Scientist: The target is a TPR repeat-containing protein from Methanohalophilus: MEGMAAEKWFQLGFHAEYPEDKIRCYSRVLEVEKDSLIWDNEAIALVWTNKGIAHSDLTEYQEAIRCFDHALELDGNNPDIWYNRGIVYS

The starting nanobody, numbered sequentially along its chain, is: QVQLQESGGGLVQAGGSLRLSCVASGRTFSDALVVWFRQAPGKERKFVAAIEETGSIDAESVKGRFTISRDNAKNTVHLQMNSLKPEDTAVYYCHSYYSVDGEDYWGKGTQVTVSS

The predicted pose of the binder on its target:
């Protein structure tokens, strides 16, 4: 049930125009899925990655790195996460 | 037969206020994620505000000016729109989503026109 609500928050964030809205929506996903057995680690890592990208778009680089590091804890060999993290240092 | 009916739209001068209502029949809002979207001519439909049991958010474009609220006794969600700008001109749609069965519903929309 919470997993389906999380999906709707994710879709709102994905389609949101402003990075601030993306961050708020993705944070709601992470809050709902905090103790979740519904979304797997790769799905949660995607949420952290997208939240990190939104932070980077706002030039909030420390927050972006923290988000990417959370994603890497869940999906540590994902090249897309490493790529996004690398962009912050460019 | 679940139906969402928006009301409260209209023509208002810049700086004015409007209060939109979305009333559901056939199903309660109490366990729904309810979202206001708006669509300006020639633009994509955009998120404005959302509310569910544990909280609400407002889109950055309307932060501090619009407030979403829910009245479960009347099965109604409101959007209080203050400090209106011509850029807020759009058709406003109410949308509800129910996680228990994945069903979602759309209203037919209400026009808001803000004159300068």
């Amino acid at each position: 049930m919470e997993g389906m609500a999380a999906e709707k928050w994710f879709q709102l964030g994905f389609h949101a125009e402003y990075p601030e809205d993306k961050i708020r929506c993705y944070s709601r996903v992470l809050e709902v899925e905090k103790d979740s057995l519904i979304w797997d680690n790769e799905a949660i890592a995607l949420v952290w990655t997208n939240k990190g990208i939104a932070h980077s778009d706002l030039t909030e680089y420390q927050e972006a790195i923290r988000c990417f590091d959370h994603a890497l804890e869940l999906d540590g060999n994902n090249p897309d996460i490493w790529y996004n993290r690398g962009i912050v240092y460019s | 037969q679940v139906q969402l009916q928006e009301s409260g739209g209209g023509l208002v001068q810049a700086g004015g206020s409007l209060r939109l209502s979305c009333v559901a029949s056939g199903r309660t809002f109490s366990d729904a994620l309810v979202v206001w979207f708006r669509q300006a001519p020639g633009k994509e439909r955009k998120f404005v505000a959302a509310i569910e049991e544990t909280g609400s958010i407002d889109a950055e474009s309307v932060k501090g000016r619009f407030t979403i609220s829910r009245d479960n006794a009347k099965n109604t969600v409101h959007l209080q729109m203050n400090s209106l700008k011509p850029e807020d001109t759009a058709v406003y749609y109410c949308h509800s989503y129910y996680s228990v069965d994945g069903e979602d519903y759309w209203g037919k929309g209400t026009q808001v026109t803000v004159s300068s």

Colleague: Everything said here about structures and binding comes from computed predictions, not measurements.

Scientist: What happens in the first step, with E to L at position 52 and A to K at position 59, both in the binder's CDR2?

Colleague: The pair is expected to hurt, so the starting design remains the template. Binder E52 lies against target W9 and forms a salt bridge with R28, while binder A59 grazes target D21 and R24. The variant cannot be placed reliably. Losing an acid and adding a base near these arginines may both be unfavorable.

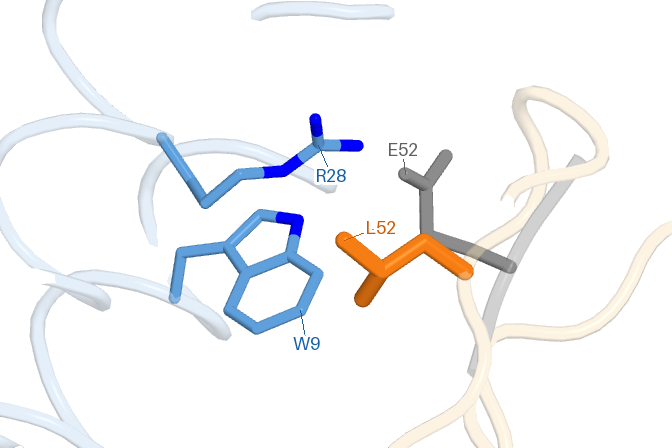
E to L at position 52 near target W9 and R28, with the variant laid onto the earlier pose, the old side chain gray, the new one orange and target residues blue. The close-ups each come from a single predicted structure, whose polar contacts are dashed; the text follows the consensus of the predictions, so the two can differ.

Scientist: What about L to P at position 33 in CDR1, with D to W at position 101 in CDR3?

Colleague: These are also expected to hurt. Binder L33 rests against target K8 and W9, and binder D101 only brushes target M4. No dependable pose emerges afterward. Proline could distort the loop, but either swap might be responsible.

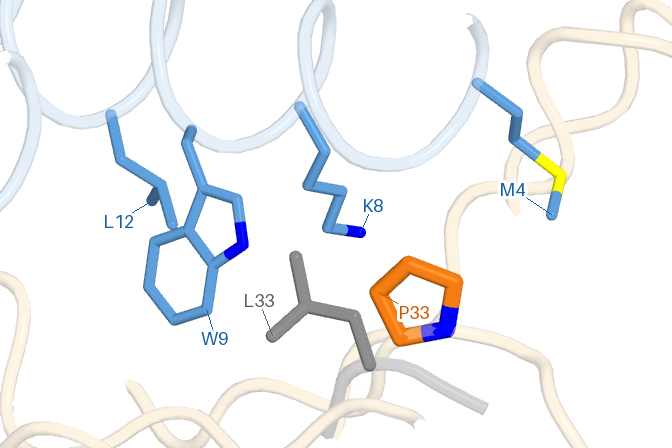
L to P at position 33, with target M4, K8, W9 and L12.

Scientist: And G to I at position 102, in CDR3?

Colleague: That is expected to make little difference, and the template stays. The glycine hardly reaches target M4, and isoleucine finds no lasting contact. Binder I57 loses target R24 and binder Y97 loses target M4, without evident cost.

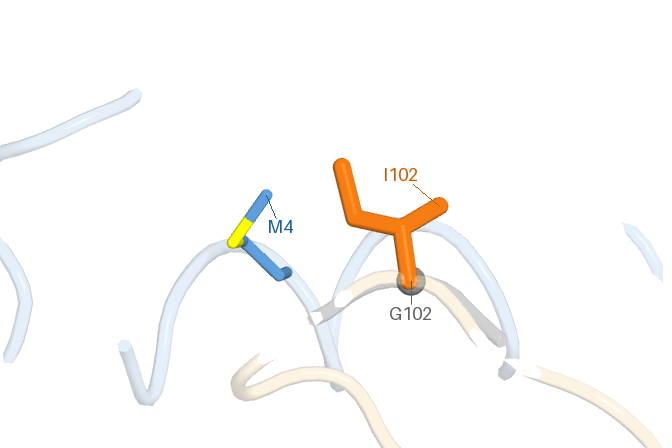
G to I at position 102, with target M4.

Scientist: How does S to Y at position 99, in the same loop, fare?

Colleague: It is expected to hurt. The serine hydrogen-bonds to the backbone of target M1 and nestles against M4 and A5. With tyrosine the pose becomes uncertain, suggesting too little room for a large ring.

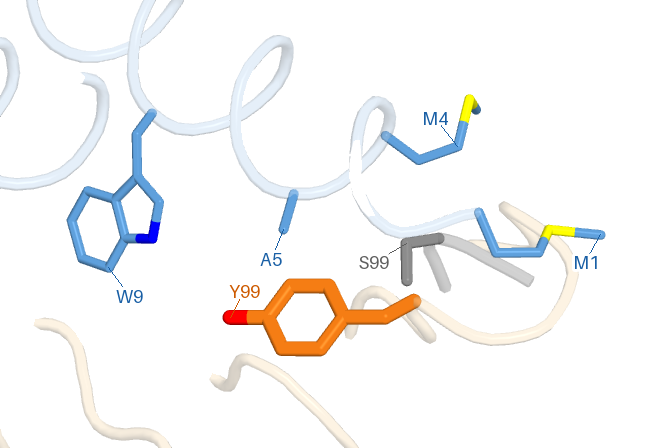
S to Y at position 99, with target M1, M4, A5 and W9.

Scientist: Suppose the only swap is E to D at position 52.

Colleague: That is expected to help, and it becomes the template. Aspartate keeps the contact with target W9 and adds a hydrogen bond to it, although the salt bridge to R28 is absent in this model. The shorter acid may fit better beside the indole ring.

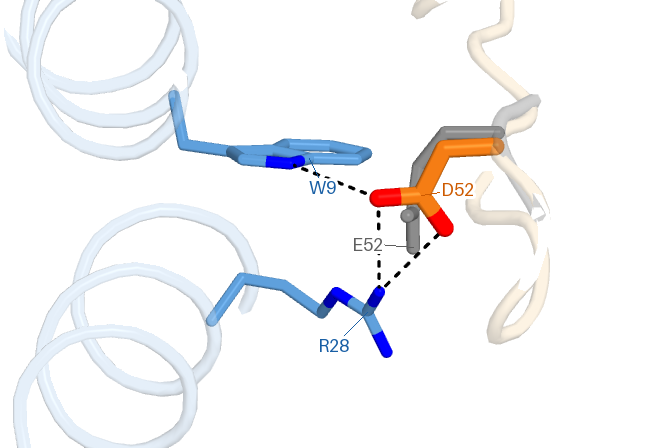
E to D at position 52, with target W9 and R28.

Scientist: Then D to N at position 52, with Y to G at position 97 in CDR3?

Colleague: Together they are expected to hurt badly. Binder D52 engages target W9, while binder Y97 lies against target M4 and K8 and hydrogen-bonds to the M4 backbone. The variant has no trustworthy pose. It gives up both a charge and an aromatic ring, and their effects cannot be separated.

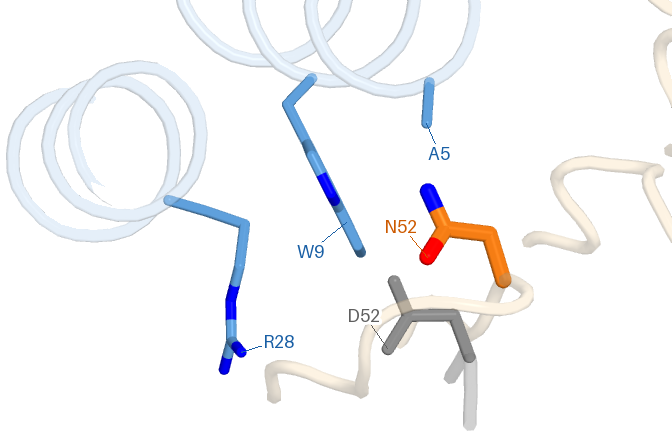
D to N at position 52, with target A5, W9 and R28.

Scientist: What of L to M at position 33 and S to P at position 99?

Colleague: The expected effect is neutral, so neither is kept. Methionine retains target K8 and W9 and also reaches L12, whereas proline retains target A5 but loses M4. A gain and a loss may be cancelling.

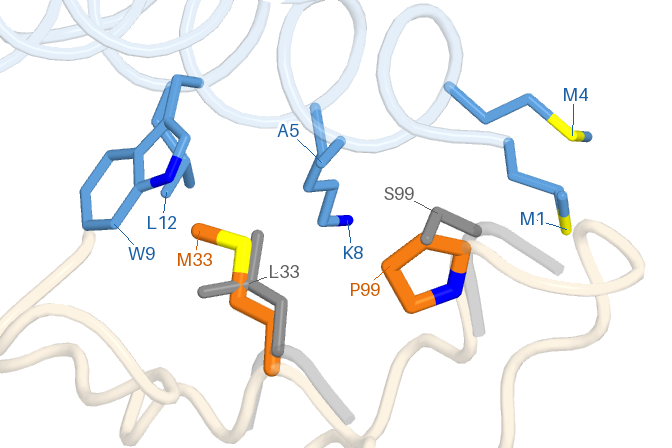
L to M at position 33 and S to P at position 99, with target M1, M4, A5, K8, W9 and L12.

Scientist: How about I to F at position 57 in CDR2, with S to A at position 99?

Colleague: This step is expected to help, and both swaps enter the template. The isoleucine touches target W9, while phenylalanine lies against R24, where an aromatic face can suit arginine's flat, charged group. Alanine keeps target A5 but lets go of M4, and binder V35 loses target L12. Neither swap can take the credit alone.

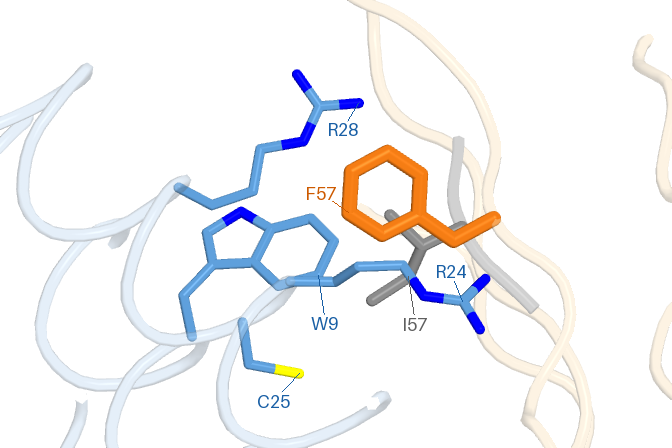
I to F at position 57, with target W9, R24, C25 and R28.

Scientist: What does L to I at position 33 do?

Colleague: It is expected to help, and it is carried forward. Isoleucine keeps target K8 and W9 and adds A5. Binder V35 also regains target L12, and binder A99 picks up target M4. Branching nearer the backbone seems to fit this stretch of target helix more snugly.

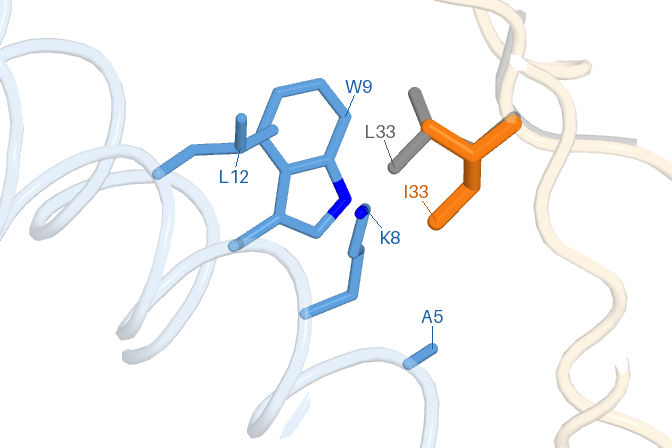
L to I at position 33, with target A5, K8, W9 and L12.

Scientist: And F to L at position 57, with G to A at position 102?

Colleague: That combination is expected to hurt. In this template, binder F57 spans target W9 and R24, and leucine keeps only W9. Alanine makes fuller contact with target M4 than glycine does. The missing ring is a plausible cause, though the step doesn't isolate it.

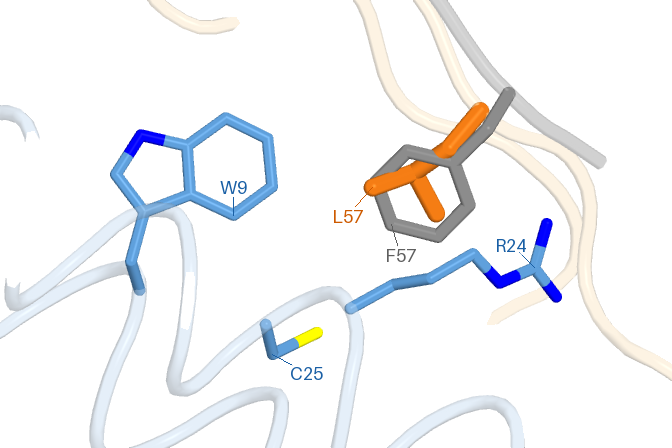
F to L at position 57, with target W9, R24 and C25.

Scientist: What about F to W at position 57, with Y to N at position 97?

Colleague: They are expected to hurt considerably. Tryptophan keeps target W9 and R24 and adds C25. Asparagine still meets target K8 but loses both the nonpolar contact and the backbone hydrogen bond with M4. That makes position 97 the likelier source of trouble.

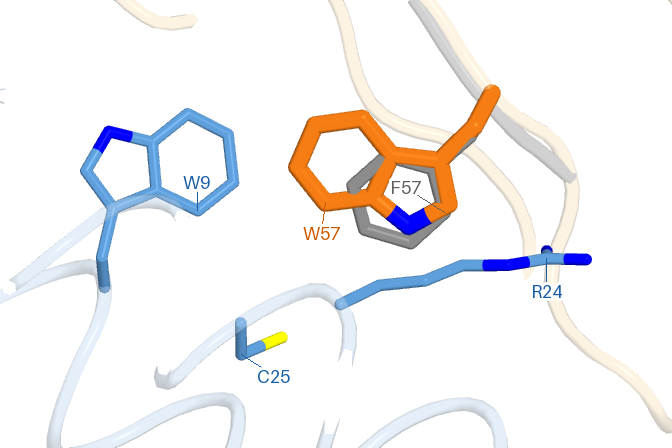
F to W at position 57, with target W9, R24 and C25.

Scientist: Take A to I at position 59 and Y to F at position 97.

Colleague: These are expected to help, and the template takes both. Where alanine only skims target D21, isoleucine reaches W9, D21, R24 and C25, apparently filling spare room. Phenylalanine stays against target M4 and K8 without tyrosine's hydrogen bond, so that bond looks dispensable.

The surroundings adjust too. Binder K46 gains a hydrogen bond to the backbone of target H15, binder S61 gains one to target D21, and binder F57 reaches target R28. Binder F37, F47 and D52 lose contact with target L12, D21 and W9, respectively. The benefit belongs to the pair.

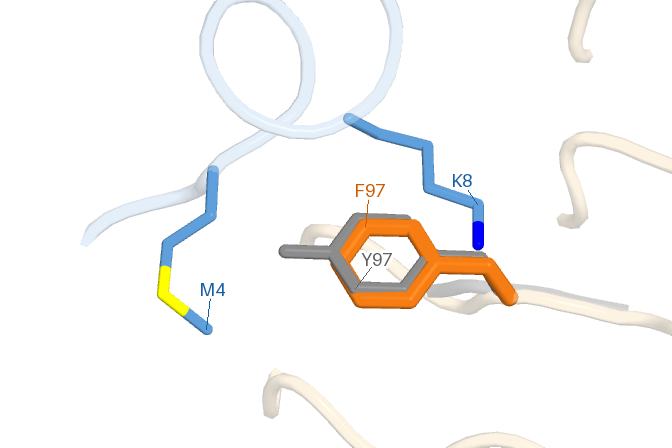
Y to F at position 97, with target M4 and K8.

Scientist: Does A to V at position 99 change anything?

Colleague: It is expected to leave things about level, so alanine stays. Valine touches target A5 but not M4. Binder K46 loses its bond to target H15, and binder I59 loses target D21. A modest increase in size seems tolerable here.

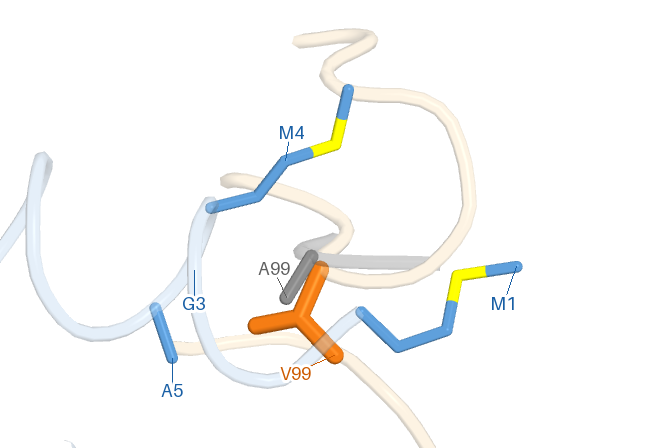
A to V at position 99, with target M1, G3, M4 and A5.

Scientist: And F to W at position 57 by itself?

Colleague: No real change is expected, and phenylalanine remains. Either ring meets target W9, R24 and R28. Binder F37 regains target L12, while binder I59 loses target W9 and C25. This supports blaming the asparagine at position 97 in the earlier pairing, although the template has since changed.

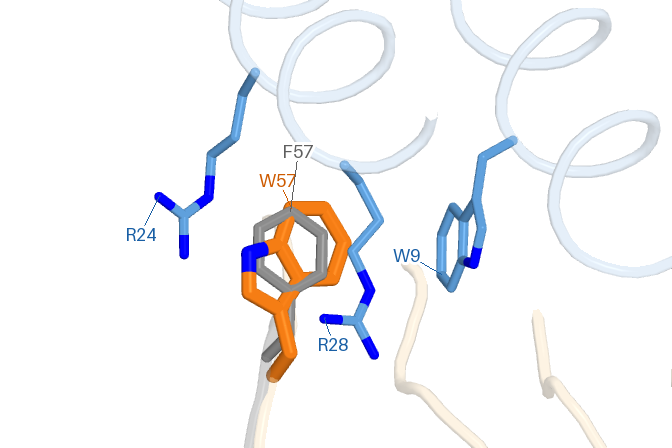
F to W at position 57, with target W9, R24 and R28.

Scientist: What follows from I to V at position 33?

Colleague: The swap is expected to hurt. Valine keeps target W9 but loses A5 and K8, and binder K46 loses its bond to target H15. Valine branches as isoleucine does but is a carbon shorter, so reach appears to matter as well as shape.

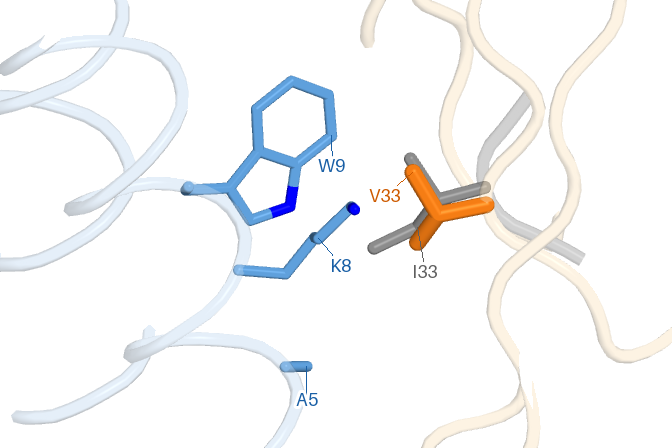
I to V at position 33, with target A5, K8 and W9.

Scientist: How does D to Y at position 58, in CDR2, turn out?

Colleague: It is expected to hurt severely. Binder D58 makes a backbone hydrogen bond to target R24, which tyrosine scarcely touches. The pose shifts, and binder K46, F47 and F57 lose target H15, A16 and R24, respectively. Since the original bond involves backbone, the aspartate side chain may act indirectly, perhaps by shaping the loop.

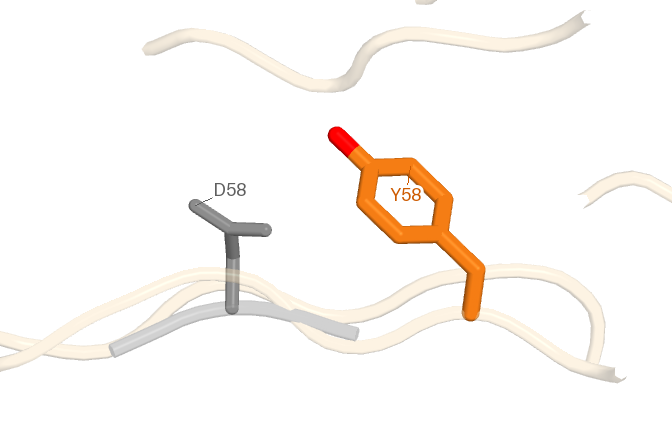
D to Y at position 58, with the old binder laid onto the new pose and no target residue near enough to draw.

Scientist: What about D to W at position 52?

Colleague: That is expected to hurt a great deal. In this template the aspartate forms a salt bridge with target R28. Tryptophan lies against W9 and R28 but cannot pair with the charge. Binder I33, V35 and K46 lose target K8, L12 and H15, respectively. Binder F37 gains target L12, but binder E60 comes up against the like-charged target E20. The bulk probably unsettles the wider fit.

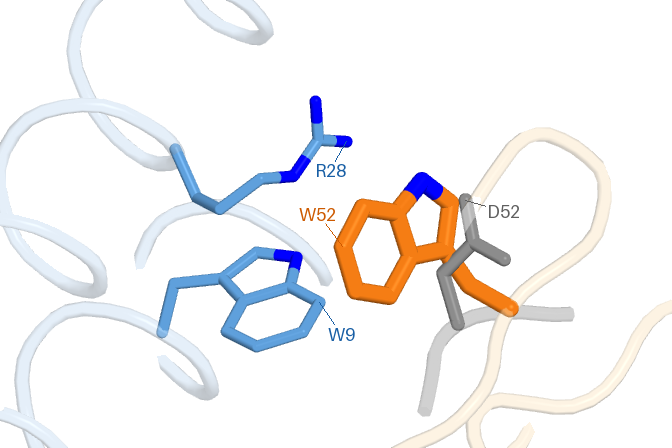
D to W at position 52, with target W9 and R28.

Scientist: And I to M at position 33, with F to L at position 97?

Colleague: These are expected to hurt markedly. Methionine keeps target K8 and W9 but loses A5, and leucine keeps K8 but loses M4. Binder H95 and K46 lose their hydrogen bonds to target K8 and H15, and binder F47 leaves target C25. Binder F37 gains target L12 and binder K63 pairs with target E20, apparently without compensating. Both swaps may loosen the hold near the target's N-terminus.

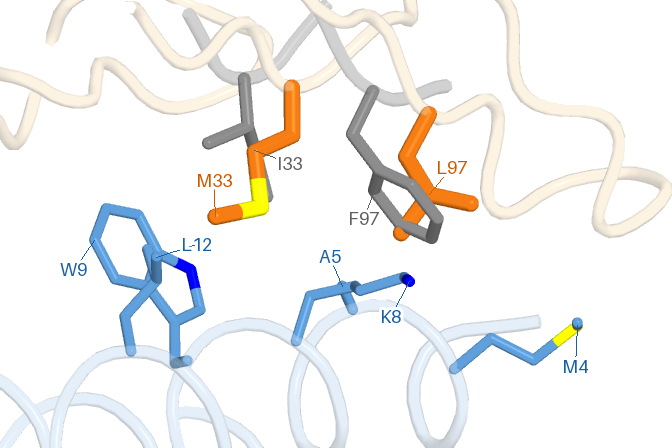
I to M at position 33 and F to L at position 97, with target M4, A5, K8, W9 and L12.

Scientist: What about I to R at position 33, with A to M at position 99?

Colleague: This pair is expected to hurt greatly. The template's I33 covers target A5, K8 and W9, and its A99 meets target M4 and A5, but the variant has no reliable placement. Arginine could repel target K8, and methionine could crowd a tight spot.

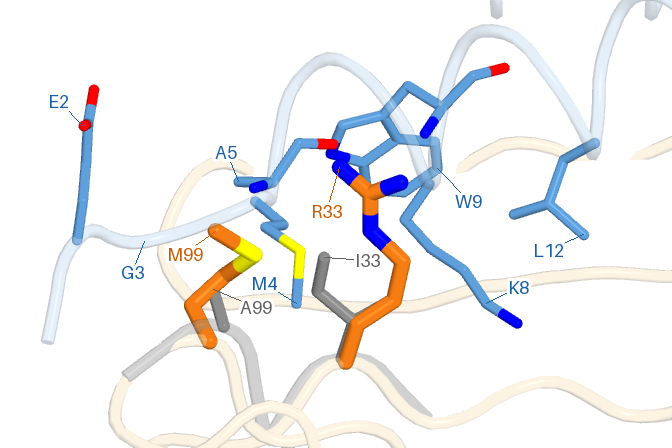
I to R at position 33 and A to M at position 99, laid onto the earlier pose, with target E2, G3, M4, A5, K8, W9 and L12.

Scientist: Which design comes out best overall?

Colleague: The template carrying I33, D52, F57, I59, F97 and A99. It is predicted to be far better than the start, with a confidently modelled interface: QVQLQESGGGLVQAGGSLRLSCVASGRTFSDAIVVWFRQAPGKERKFVAAIDETGSFDIESVKGRFTISRDNAKNTVHLQMNSLKPEDTAVYYCHSFYAVDGEDYWGKGTQVTVSS

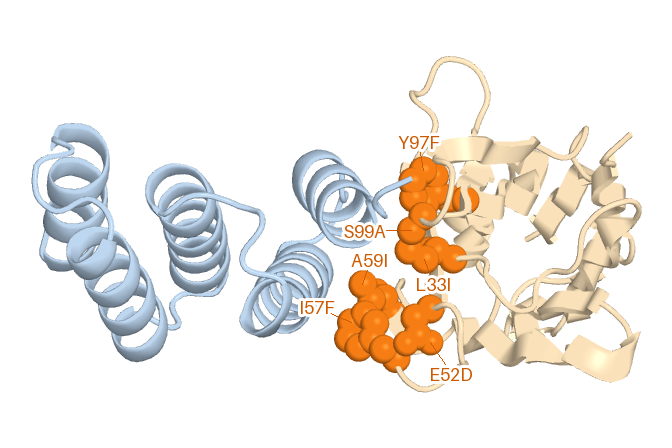
The final complex, with the target pale blue, the binder pale orange and side chains that differ from the start as orange spheres.

Scientist: So what does this target want from a binder?

Colleague: The predictions favor close nonpolar contact around target W9, with polar support nearby. On the binder, they favor isoleucine at position 33 against target A5, K8 and W9, and aspartate at 52 near target R28. They also favor an aromatic ring at 57 against target W9, R24 and R28, isoleucine at 59 between target W9, D21, R24 and C25, a ring at 97 against target M4 and K8, and a small residue at 99. The evidence for several of these rests on paired swaps.

Binder V35, F47 and A50 supply further nonpolar contact, while binder K46, D58, S61 and H95 supply hydrogen bonds. The predictions argue against shortening position 33 to valine and against large rings at 52, 58 or 99. More tentatively, they discourage removing the rings at 57 and 97 or placing positive charges at 33 and 59, beside the target's own lysine and arginines.